Minibinder variants against the Gins51 C-terminal domain-containing protein from Thermoproteus

The target is the Gins51 C-terminal domain-containing protein from Thermoproteus, and the binder is a 64-residue minibinder.

Target sequence: MLGEIYAWLEAEMNAKLLAKPPAPSYAELVNRLNEELRRTALPPALEEGIRIQLARALASIIELRVRKIAAELYQGREPRDLTAEEERLWGSLKRVLEMPAKASGRYEIVVFLDKFPIISTSDFKQIGPFNKGDLAKIPTEDARELEAKGVVRRFKLT

Starting binder sequence: DDKRFLVDTLLGFAGQPRNILKYVSDALSNGDASSDDFADFFDTRLAEVAKRVEKKKKKKKKKK

Every structure and every verdict on binding below comes from computation, not from an experiment.

The first variant carries P17F and F38W. It is predicted to bind far worse than the starting design, which remains the incumbent. In the starting design, Pro17 in helix 2 makes only marginal contact with target Glu63, while Phe38 in helix 3 sits among target Tyr26, Ala27, Val30 and Glu85. The variant has no reliably modelled placement, so there are no new contacts to read. Tryptophan may be too large for the space Phe38 fills, but the two edits cannot be separated.

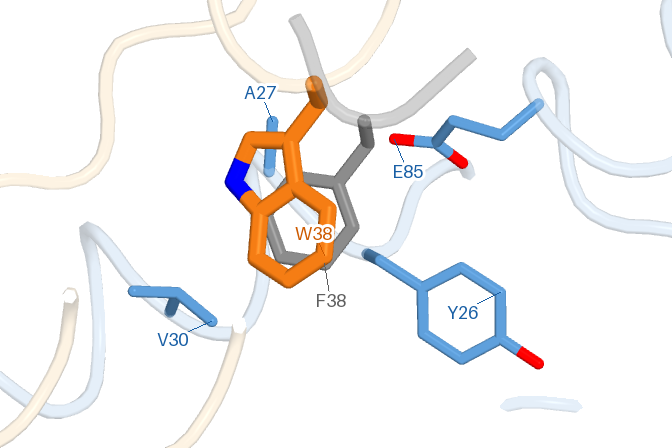
F38W, with the old side chain in gray, the new one in orange and target residues Tyr26, Ala27, Val30 and Glu85 in blue, the variant laid onto the earlier design's pose. Dashes in these pictures mark polar contacts in a single prediction; the text follows the consensus of the predictions, so the two can differ.

Next come K3P, L6F and L28N together. Predicted affinity decreases greatly, and the starting design stays the incumbent. Lys3 and Leu6 in helix 1 lie against target Leu73, with Lys3 also at Tyr74 and Leu6 also at Leu93, Val96 and Leu97. Leu28, in helix 2, is surrounded by target Val30, Leu33, Leu54 and Ala55. Again the model cannot settle on a pose. A polar asparagine probably suits that greasy surrounding at 28 poorly, though any of the three edits could be responsible.

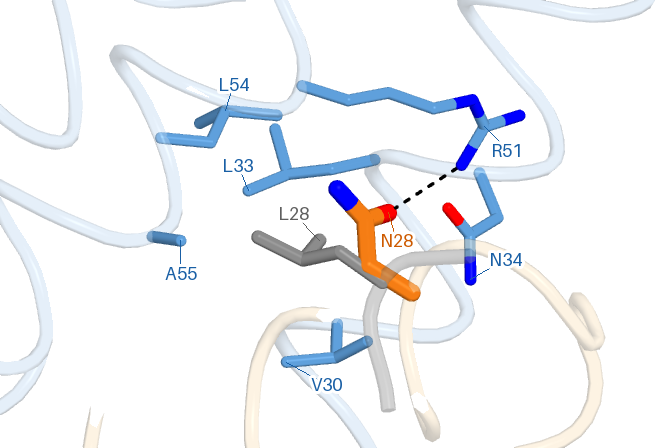
L28N, shown with target residues Val30, Leu33, Asn34, Arg51, Leu54 and Ala55.

The next variant combines K3M, L28T and A39D. It is predicted to bind worse, and the incumbent is unchanged. Met3 still touches target Leu73 and Tyr74 and adds Leu97, but it loses the side-chain hydrogen bond to the backbone of Tyr74. Thr28 keeps Val30 and Leu54 and gives up Leu33 and Ala55, as a smaller side chain might. Asp39, in helix 3, gains a salt bridge with target Arg88, while binder Asp40 and Asp43 lose theirs to the same arginine, so the new charge brings no clear net gain.

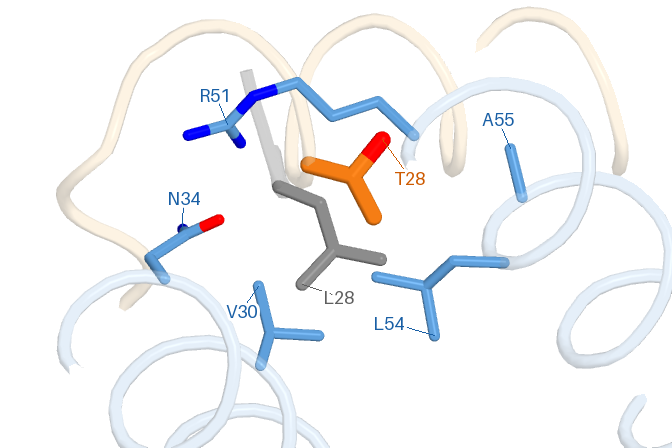
L28T, shown with target residues Val30, Asn34, Arg51, Leu54 and Ala55, the old binder laid onto the new pose.

K3R and L28F are paired in the following variant. Its predicted affinity increases greatly over the starting design, and it becomes the incumbent. The side chain of Arg3 hydrogen-bonds to the backbone of target Leu73 and lies against Leu73 and Leu97. Phe28 keeps all four of leucine's hydrophobic neighbors and adds Arg51 and Leu58, while its own backbone now hydrogen-bonds to Asn34 instead of Arg51. The larger aromatic ring plausibly fills this hydrophobic site better, but the share owed to each edit is unknown.

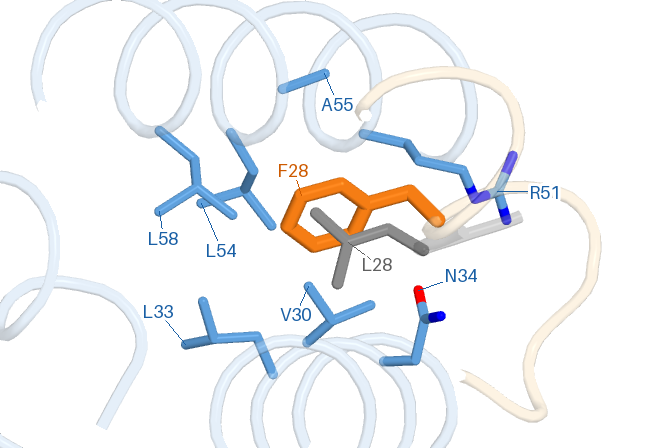
L28F, shown with target residues Val30, Leu33, Asn34, Arg51, Leu54, Ala55 and Leu58, the old binder laid onto the new pose.

To that incumbent, the next variant adds A14Y, L46W and E48Y. It is predicted to bind far worse, so the incumbent holds. Trp46, in helix 3, trades target Leu89 for Leu93, Val111, Leu135 and Phe155, and position 48 touches nothing before or after. Tyr14, in helix 1, keeps Arg67 but loses Val66, which binder Leu10 loses too. One possible reading is that tyrosine is too bulky where alanine sat close to the target; more contacts at 46, in any case, do not rescue the variant.

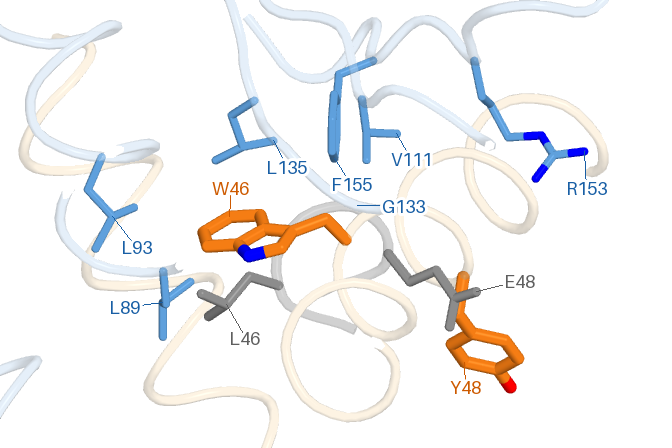
L46W and E48Y, shown with target residues Leu89, Leu93, Val111, Gly133, Leu135, Arg153 and Phe155.

D2E, R3Y and V7I, all in helix 1, are tried together next. Predicted affinity decreases, and the incumbent stays. Tyr3 still lies against target Leu73 and Leu97, but the hydrogen bond from Arg3 to the backbone of Leu73 is gone. Glu2 loses the slight contact Asp2 had with Val96 and Leu97, and Ile7 touches the same Leu73 and Tyr74 as valine. The missing hydrogen bond is the likeliest cost, though not an isolated one.

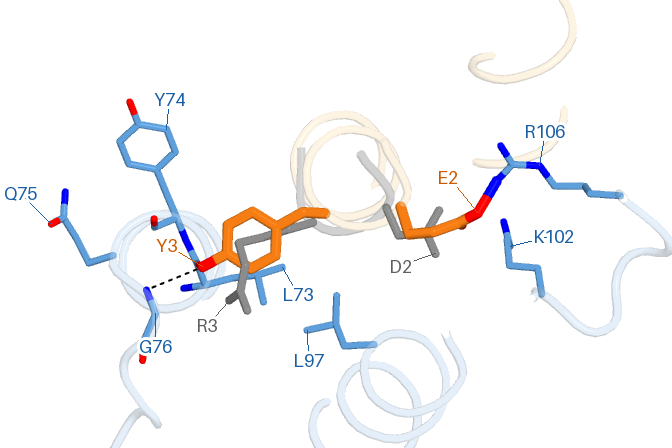
R3Y and D2E, shown with target residues Leu73, Tyr74, Gln75, Gly76, Leu97, Lys102 and Arg106.

A39V, D43N and A50M change three positions of helix 3. This variant is predicted to bind better and becomes the incumbent. Val39 touches target Glu85 and Arg88, as alanine did. Asn43 gives up Asp43's salt bridge with Arg88; its side chain instead hydrogen-bonds to the backbone of Lys132, beside Gly133. Met50 reaches Leu135 and Phe155, where Ala50 reached nothing. The added hydrophobic contact at 50 is a reasonable explanation, but the edits were not tested apart.

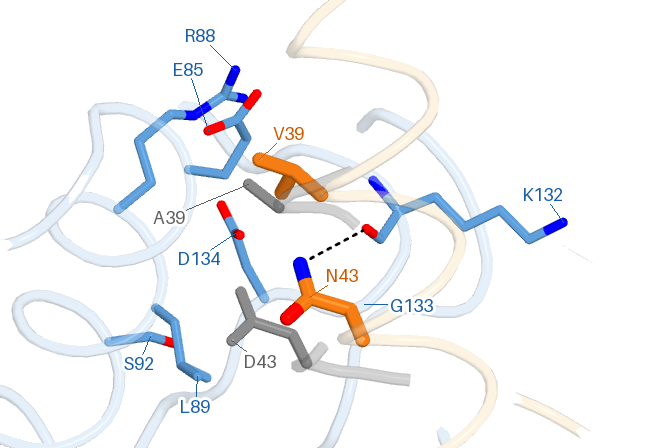
D43N and A39V, shown with target residues Glu85, Arg88, Leu89, Ser92, Lys132, Gly133 and Asp134.

The next set is L6V, L21Q and F42Y. It is predicted to bind worse, leaving the incumbent in place. Val6 loses target Val96 and picks up Leu73. Gln21, in helix 2, no longer touches Ala55, and Tyr42, in helix 3, exchanges Glu85 for Leu89 while keeping Tyr26 and Ile62. Putting polar groups at 21 and 42, both next to hydrophobic target residues, may carry a cost; which edit matters most is open.

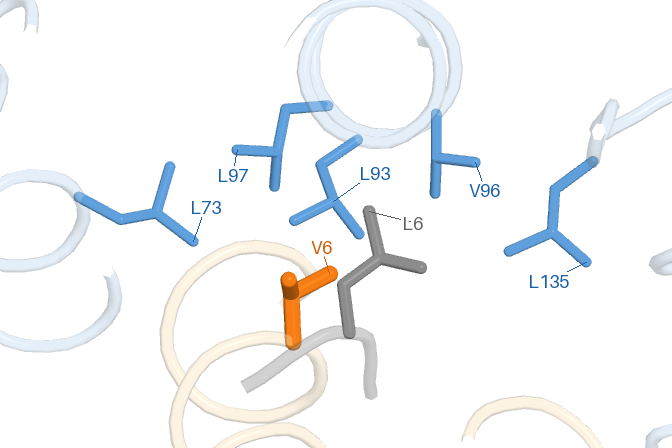
L6V, shown with target residues Leu73, Leu93, Val96, Leu97 and Leu135.

M50L, K51I and K59A follow, all in helix 3. Predicted affinity falls, and the incumbent remains. Leu50 keeps target Phe155 but loses Leu135. Ile51 removes a lysine that sat close to the like-charged Arg153, and it gains Phe155. Position 59 has no contact either way. Relieving that repulsion would be expected to help, so the contacts do not really explain the result.

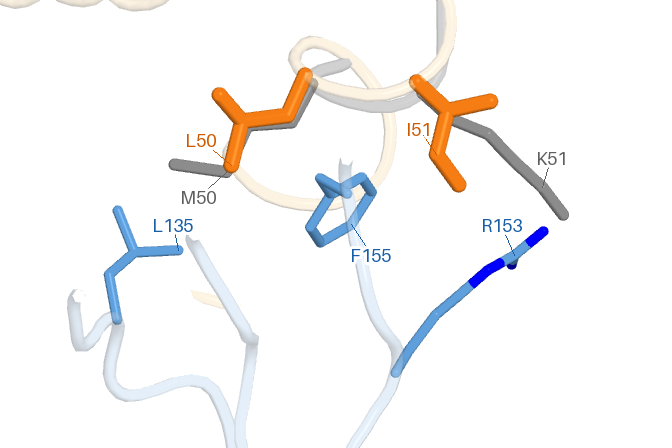
M50L and K51I, shown with target residues Leu135, Arg153 and Phe155.

V24N and F28H both alter helix 2. The variant is predicted to bind far worse, and the incumbent is kept. His28 hydrogen-bonds to target Asn34 and Arg51 but loses Phe28's contacts with Val30, Leu33, Leu54, Ala55 and Leu58. Asn24 retains only Ala55 of the Ala55, Leu58 and Ala59 that valine touches. Polar side chains appear to be a poor exchange for hydrophobic ones here, even when they find hydrogen bonds.

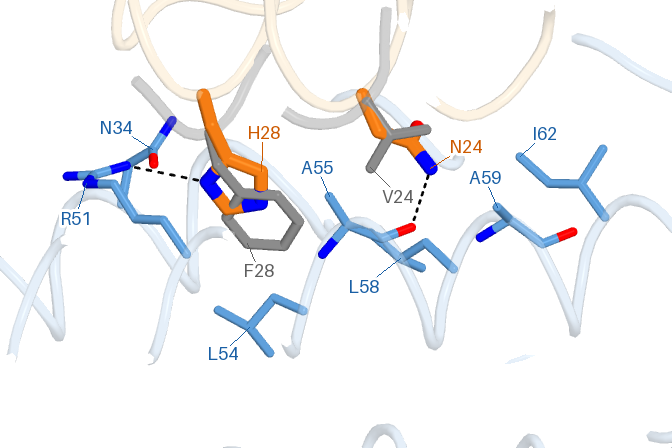
F28H and V24N, shown with target residues Asn34, Arg51, Leu54, Ala55, Leu58, Ala59 and Ile62.

The next variant pairs D1E with M50Q. It is predicted to bind worse than the incumbent, which stays. Residue 1, in the loop before helix 1, loses only a faint contact with target Leu157. Gln50 hydrogen-bonds through its side chain to the backbone of Lys156, but Met50's contacts with Leu135 and Phe155 disappear. That loss of hydrophobic contact probably outweighs the new hydrogen bond.

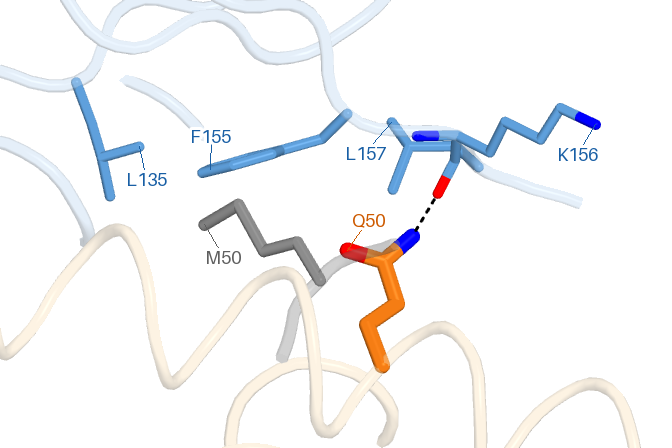
M50Q, shown with target residues Leu135, Phe155, Lys156 and Leu157.

F5Y and F13P come next, both in helix 1. Predicted affinity drops sharply, and the incumbent is retained. Phe5 lies against target Ile109 and Leu157, and Phe13 against Val66. For the variant, the model gives no trustworthy pose. Proline inside a helix tends to disrupt it, which makes F13P the likelier culprit, but F5Y is not cleared.

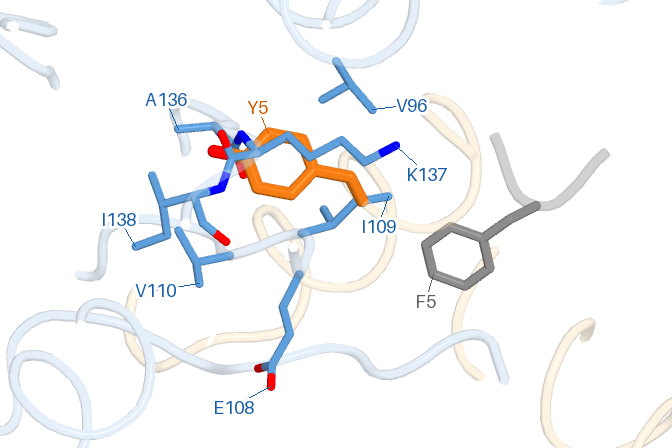
F5Y, shown with target residues Val96, Glu108, Ile109, Val110, Ala136, Lys137 and Ile138, the variant laid onto the earlier design's pose.

D32S and S35N sit around the start of helix 3. Together they are predicted to bind worse, and the incumbent does not change. Position 32, in the loop, has only a slight contact with target Asn31 before and after. Ser35 hydrogen-bonds to Glu85 and lies against it; Asn35 hydrogen-bonds to Ser25 instead. Losing the link to Glu85 may account for the drop.

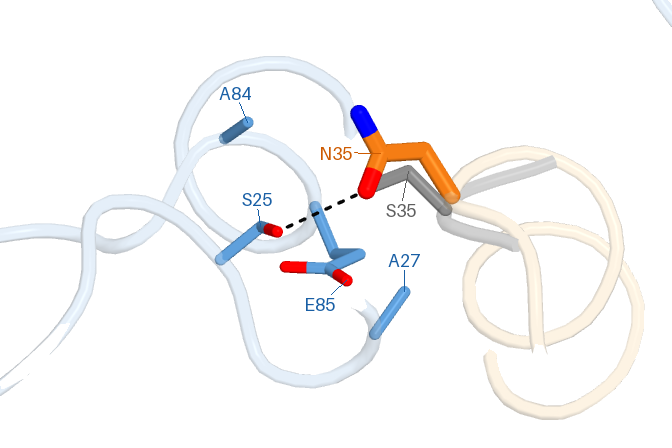
S35N, shown with target residues Ser25, Ala27, Ala84 and Glu85.

R3S, L6I and L10G all fall in helix 1. This variant is predicted to bind far worse, so the incumbent stands. Arg3 holds the backbone of target Leu73, Leu6 meets Leu93, Val96 and Leu97, and Leu10 meets Val66, Ile69, Ala70 and Leu93. No dependable pose emerges for the variant. Glycine leaves Leu10's place empty and makes a helix more flexible, a likely though unisolated cause.

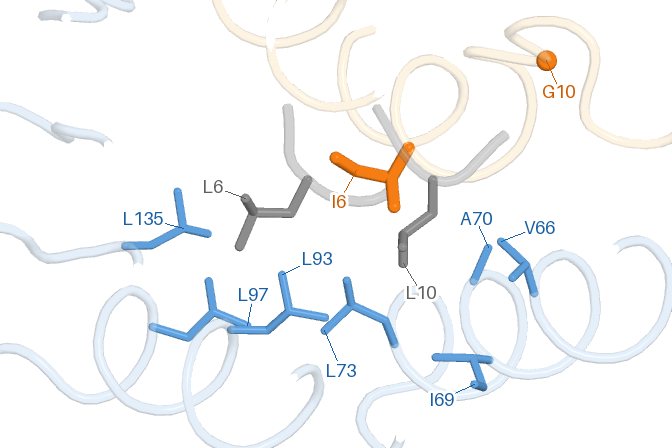
L6I and L10G, shown with target residues Val66, Ile69, Ala70, Leu73, Leu93, Leu97 and Leu135, the variant laid onto the earlier design's pose.

L11W in helix 1 is joined by I20G in helix 2. Predicted affinity decreases greatly, and the incumbent is untouched. Trp11 keeps target Arg67 but loses Ala70, despite its size. Gly20 retains a trace of contact with Ala59, where Ile20 also meets Ile62 and Glu63. Without a side chain, glycine cannot fill that space, which may be the larger loss.

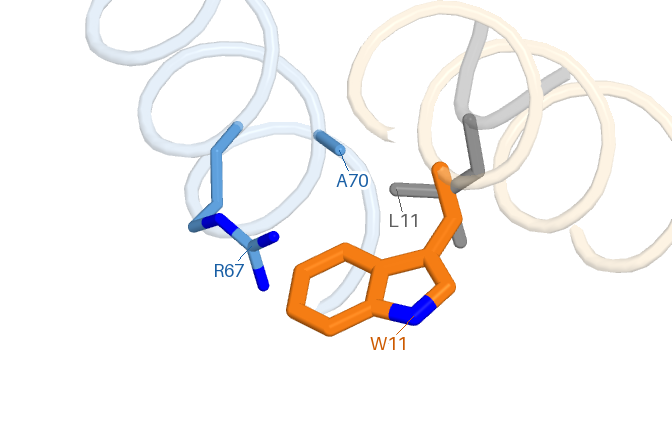
L11W, shown with target residues Arg67 and Ala70.

The following variant carries L6E and F38I. It is predicted to bind far worse, and the incumbent remains. Glu6 loses target Leu93 and Val96, keeping Leu97 and gaining Leu73. Ile38 keeps Tyr26, Ala27 and Glu85 but not Val30. Nearby, binder Asp2 loses its salt bridge with Lys137, and Arg3 its hydrogen bond to Leu73. A charged side chain among leucines and valines is plausibly costly, though F38I may contribute.

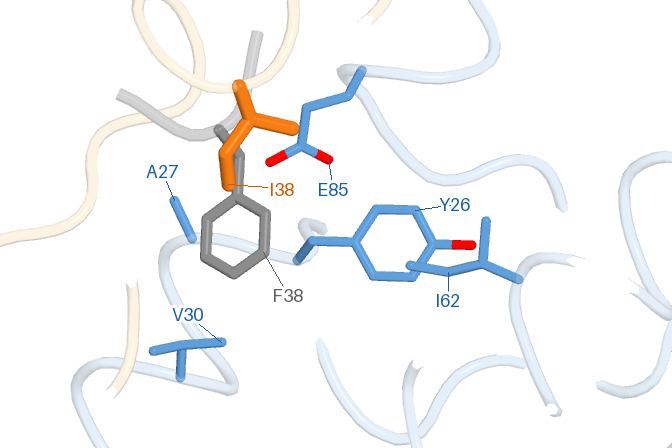
F38I, shown with target residues Tyr26, Ala27, Val30, Ile62 and Glu85.

Y23F, A47F and V49S are introduced together. The variant is predicted to bind better and takes over as the incumbent. Positions 23 and 49 have no steady contact with the target before or after. In helix 3, Ala47 touches only target Val111, whereas Phe47 touches Val111, Arg153 and Phe155. The larger aromatic side chain is therefore the most likely source of the gain, without being proven so.

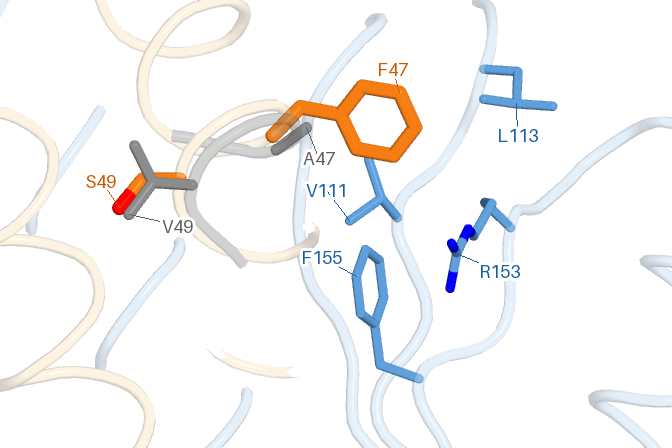
A47F and V49S, shown with target residues Val111, Leu113, Arg153 and Phe155.

D2Y and L6V, both in helix 1, are combined in the next variant. It is predicted to bind worse than the incumbent, which is kept. Tyr2 hydrogen-bonds to the backbone of target Tyr107 and touches Tyr107, Ile109, Lys137 and Leu157, but Asp2's salt bridge with Lys137 is lost. Val6 keeps leucine's contacts with Leu93, Val96 and Leu97. The lost charge pairing is one candidate reason.

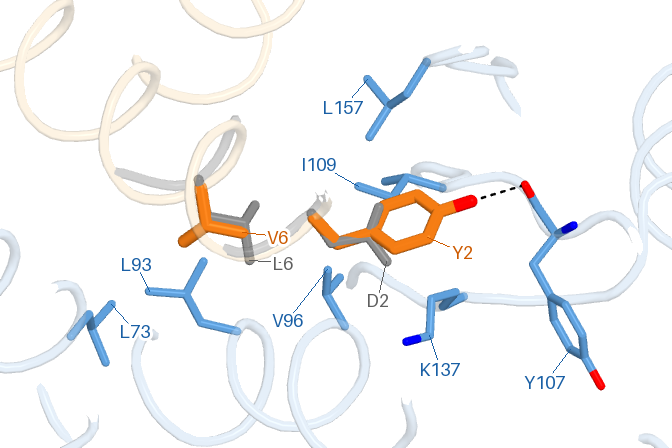
D2Y and L6V, shown with target residues Leu73, Leu93, Val96, Tyr107, Ile109, Lys137 and Leu157.

The overall best is thus the variant that brought in Y23F, A47F and V49S, on top of K3R, L28F, A39V, D43N and A50M. It is predicted to bind far better than the starting design, with a confidently modelled interface.

Final binder sequence: DDRRFLVDTLLGFAGQPRNILKFVSDAFSNGDASSDDFVDFFNTRLFESMKRVEKKKKKKKKKK

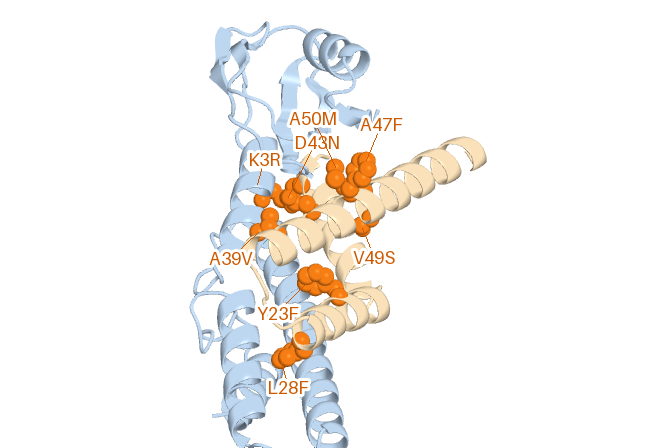
The whole final complex, target in pale blue and binder in pale orange, with the side chains that differ from the start as orange spheres.

What the predictions favor is a mostly hydrophobic binder face with a few well-placed polar contacts. In helix 2, position 28 gives the most consistent lesson: phenylalanine appears in a much better variant, while asparagine, threonine and histidine all appear in worse ones. It wants a large, greasy side chain among target Val30, Leu33, Leu54, Ala55 and Leu58. Val24 and Ile20 seem to need hydrophobic bulk too, since asparagine and glycine there accompany large losses.

In helix 1, position 3 favors a long basic side chain that can hydrogen-bond to the target backbone at Leu73 or Tyr74; methionine, tyrosine, serine and proline all come with losses. Leu6 is best left alone, as phenylalanine, valine, isoleucine and glutamate each occur only in worse variants. Asp2 is worth keeping for its pairing with target Lys137. Proline at 13 and glycine at 10 are risky inside the helix.

In helix 3, phenylalanine at 47 and methionine at 50 extend the hydrophobic contact to target Val111, Leu135 and Phe155, and leucine or glutamine at 50 does not improve on methionine. Phe38 looks sensitive to change in either direction, with tryptophan and isoleucine both in much worse variants. Ser35 suits target Glu85, and asparagine at 43 is compatible with better predicted binding even though it gives up a salt bridge with Arg88.

The things to avoid are polar or charged side chains facing the target's leucines and valines, and bulk added where the fit is already close, as perhaps at position 14. Most of these edits were tested in groups, so each lesson about a single position is a lead to be tested alone.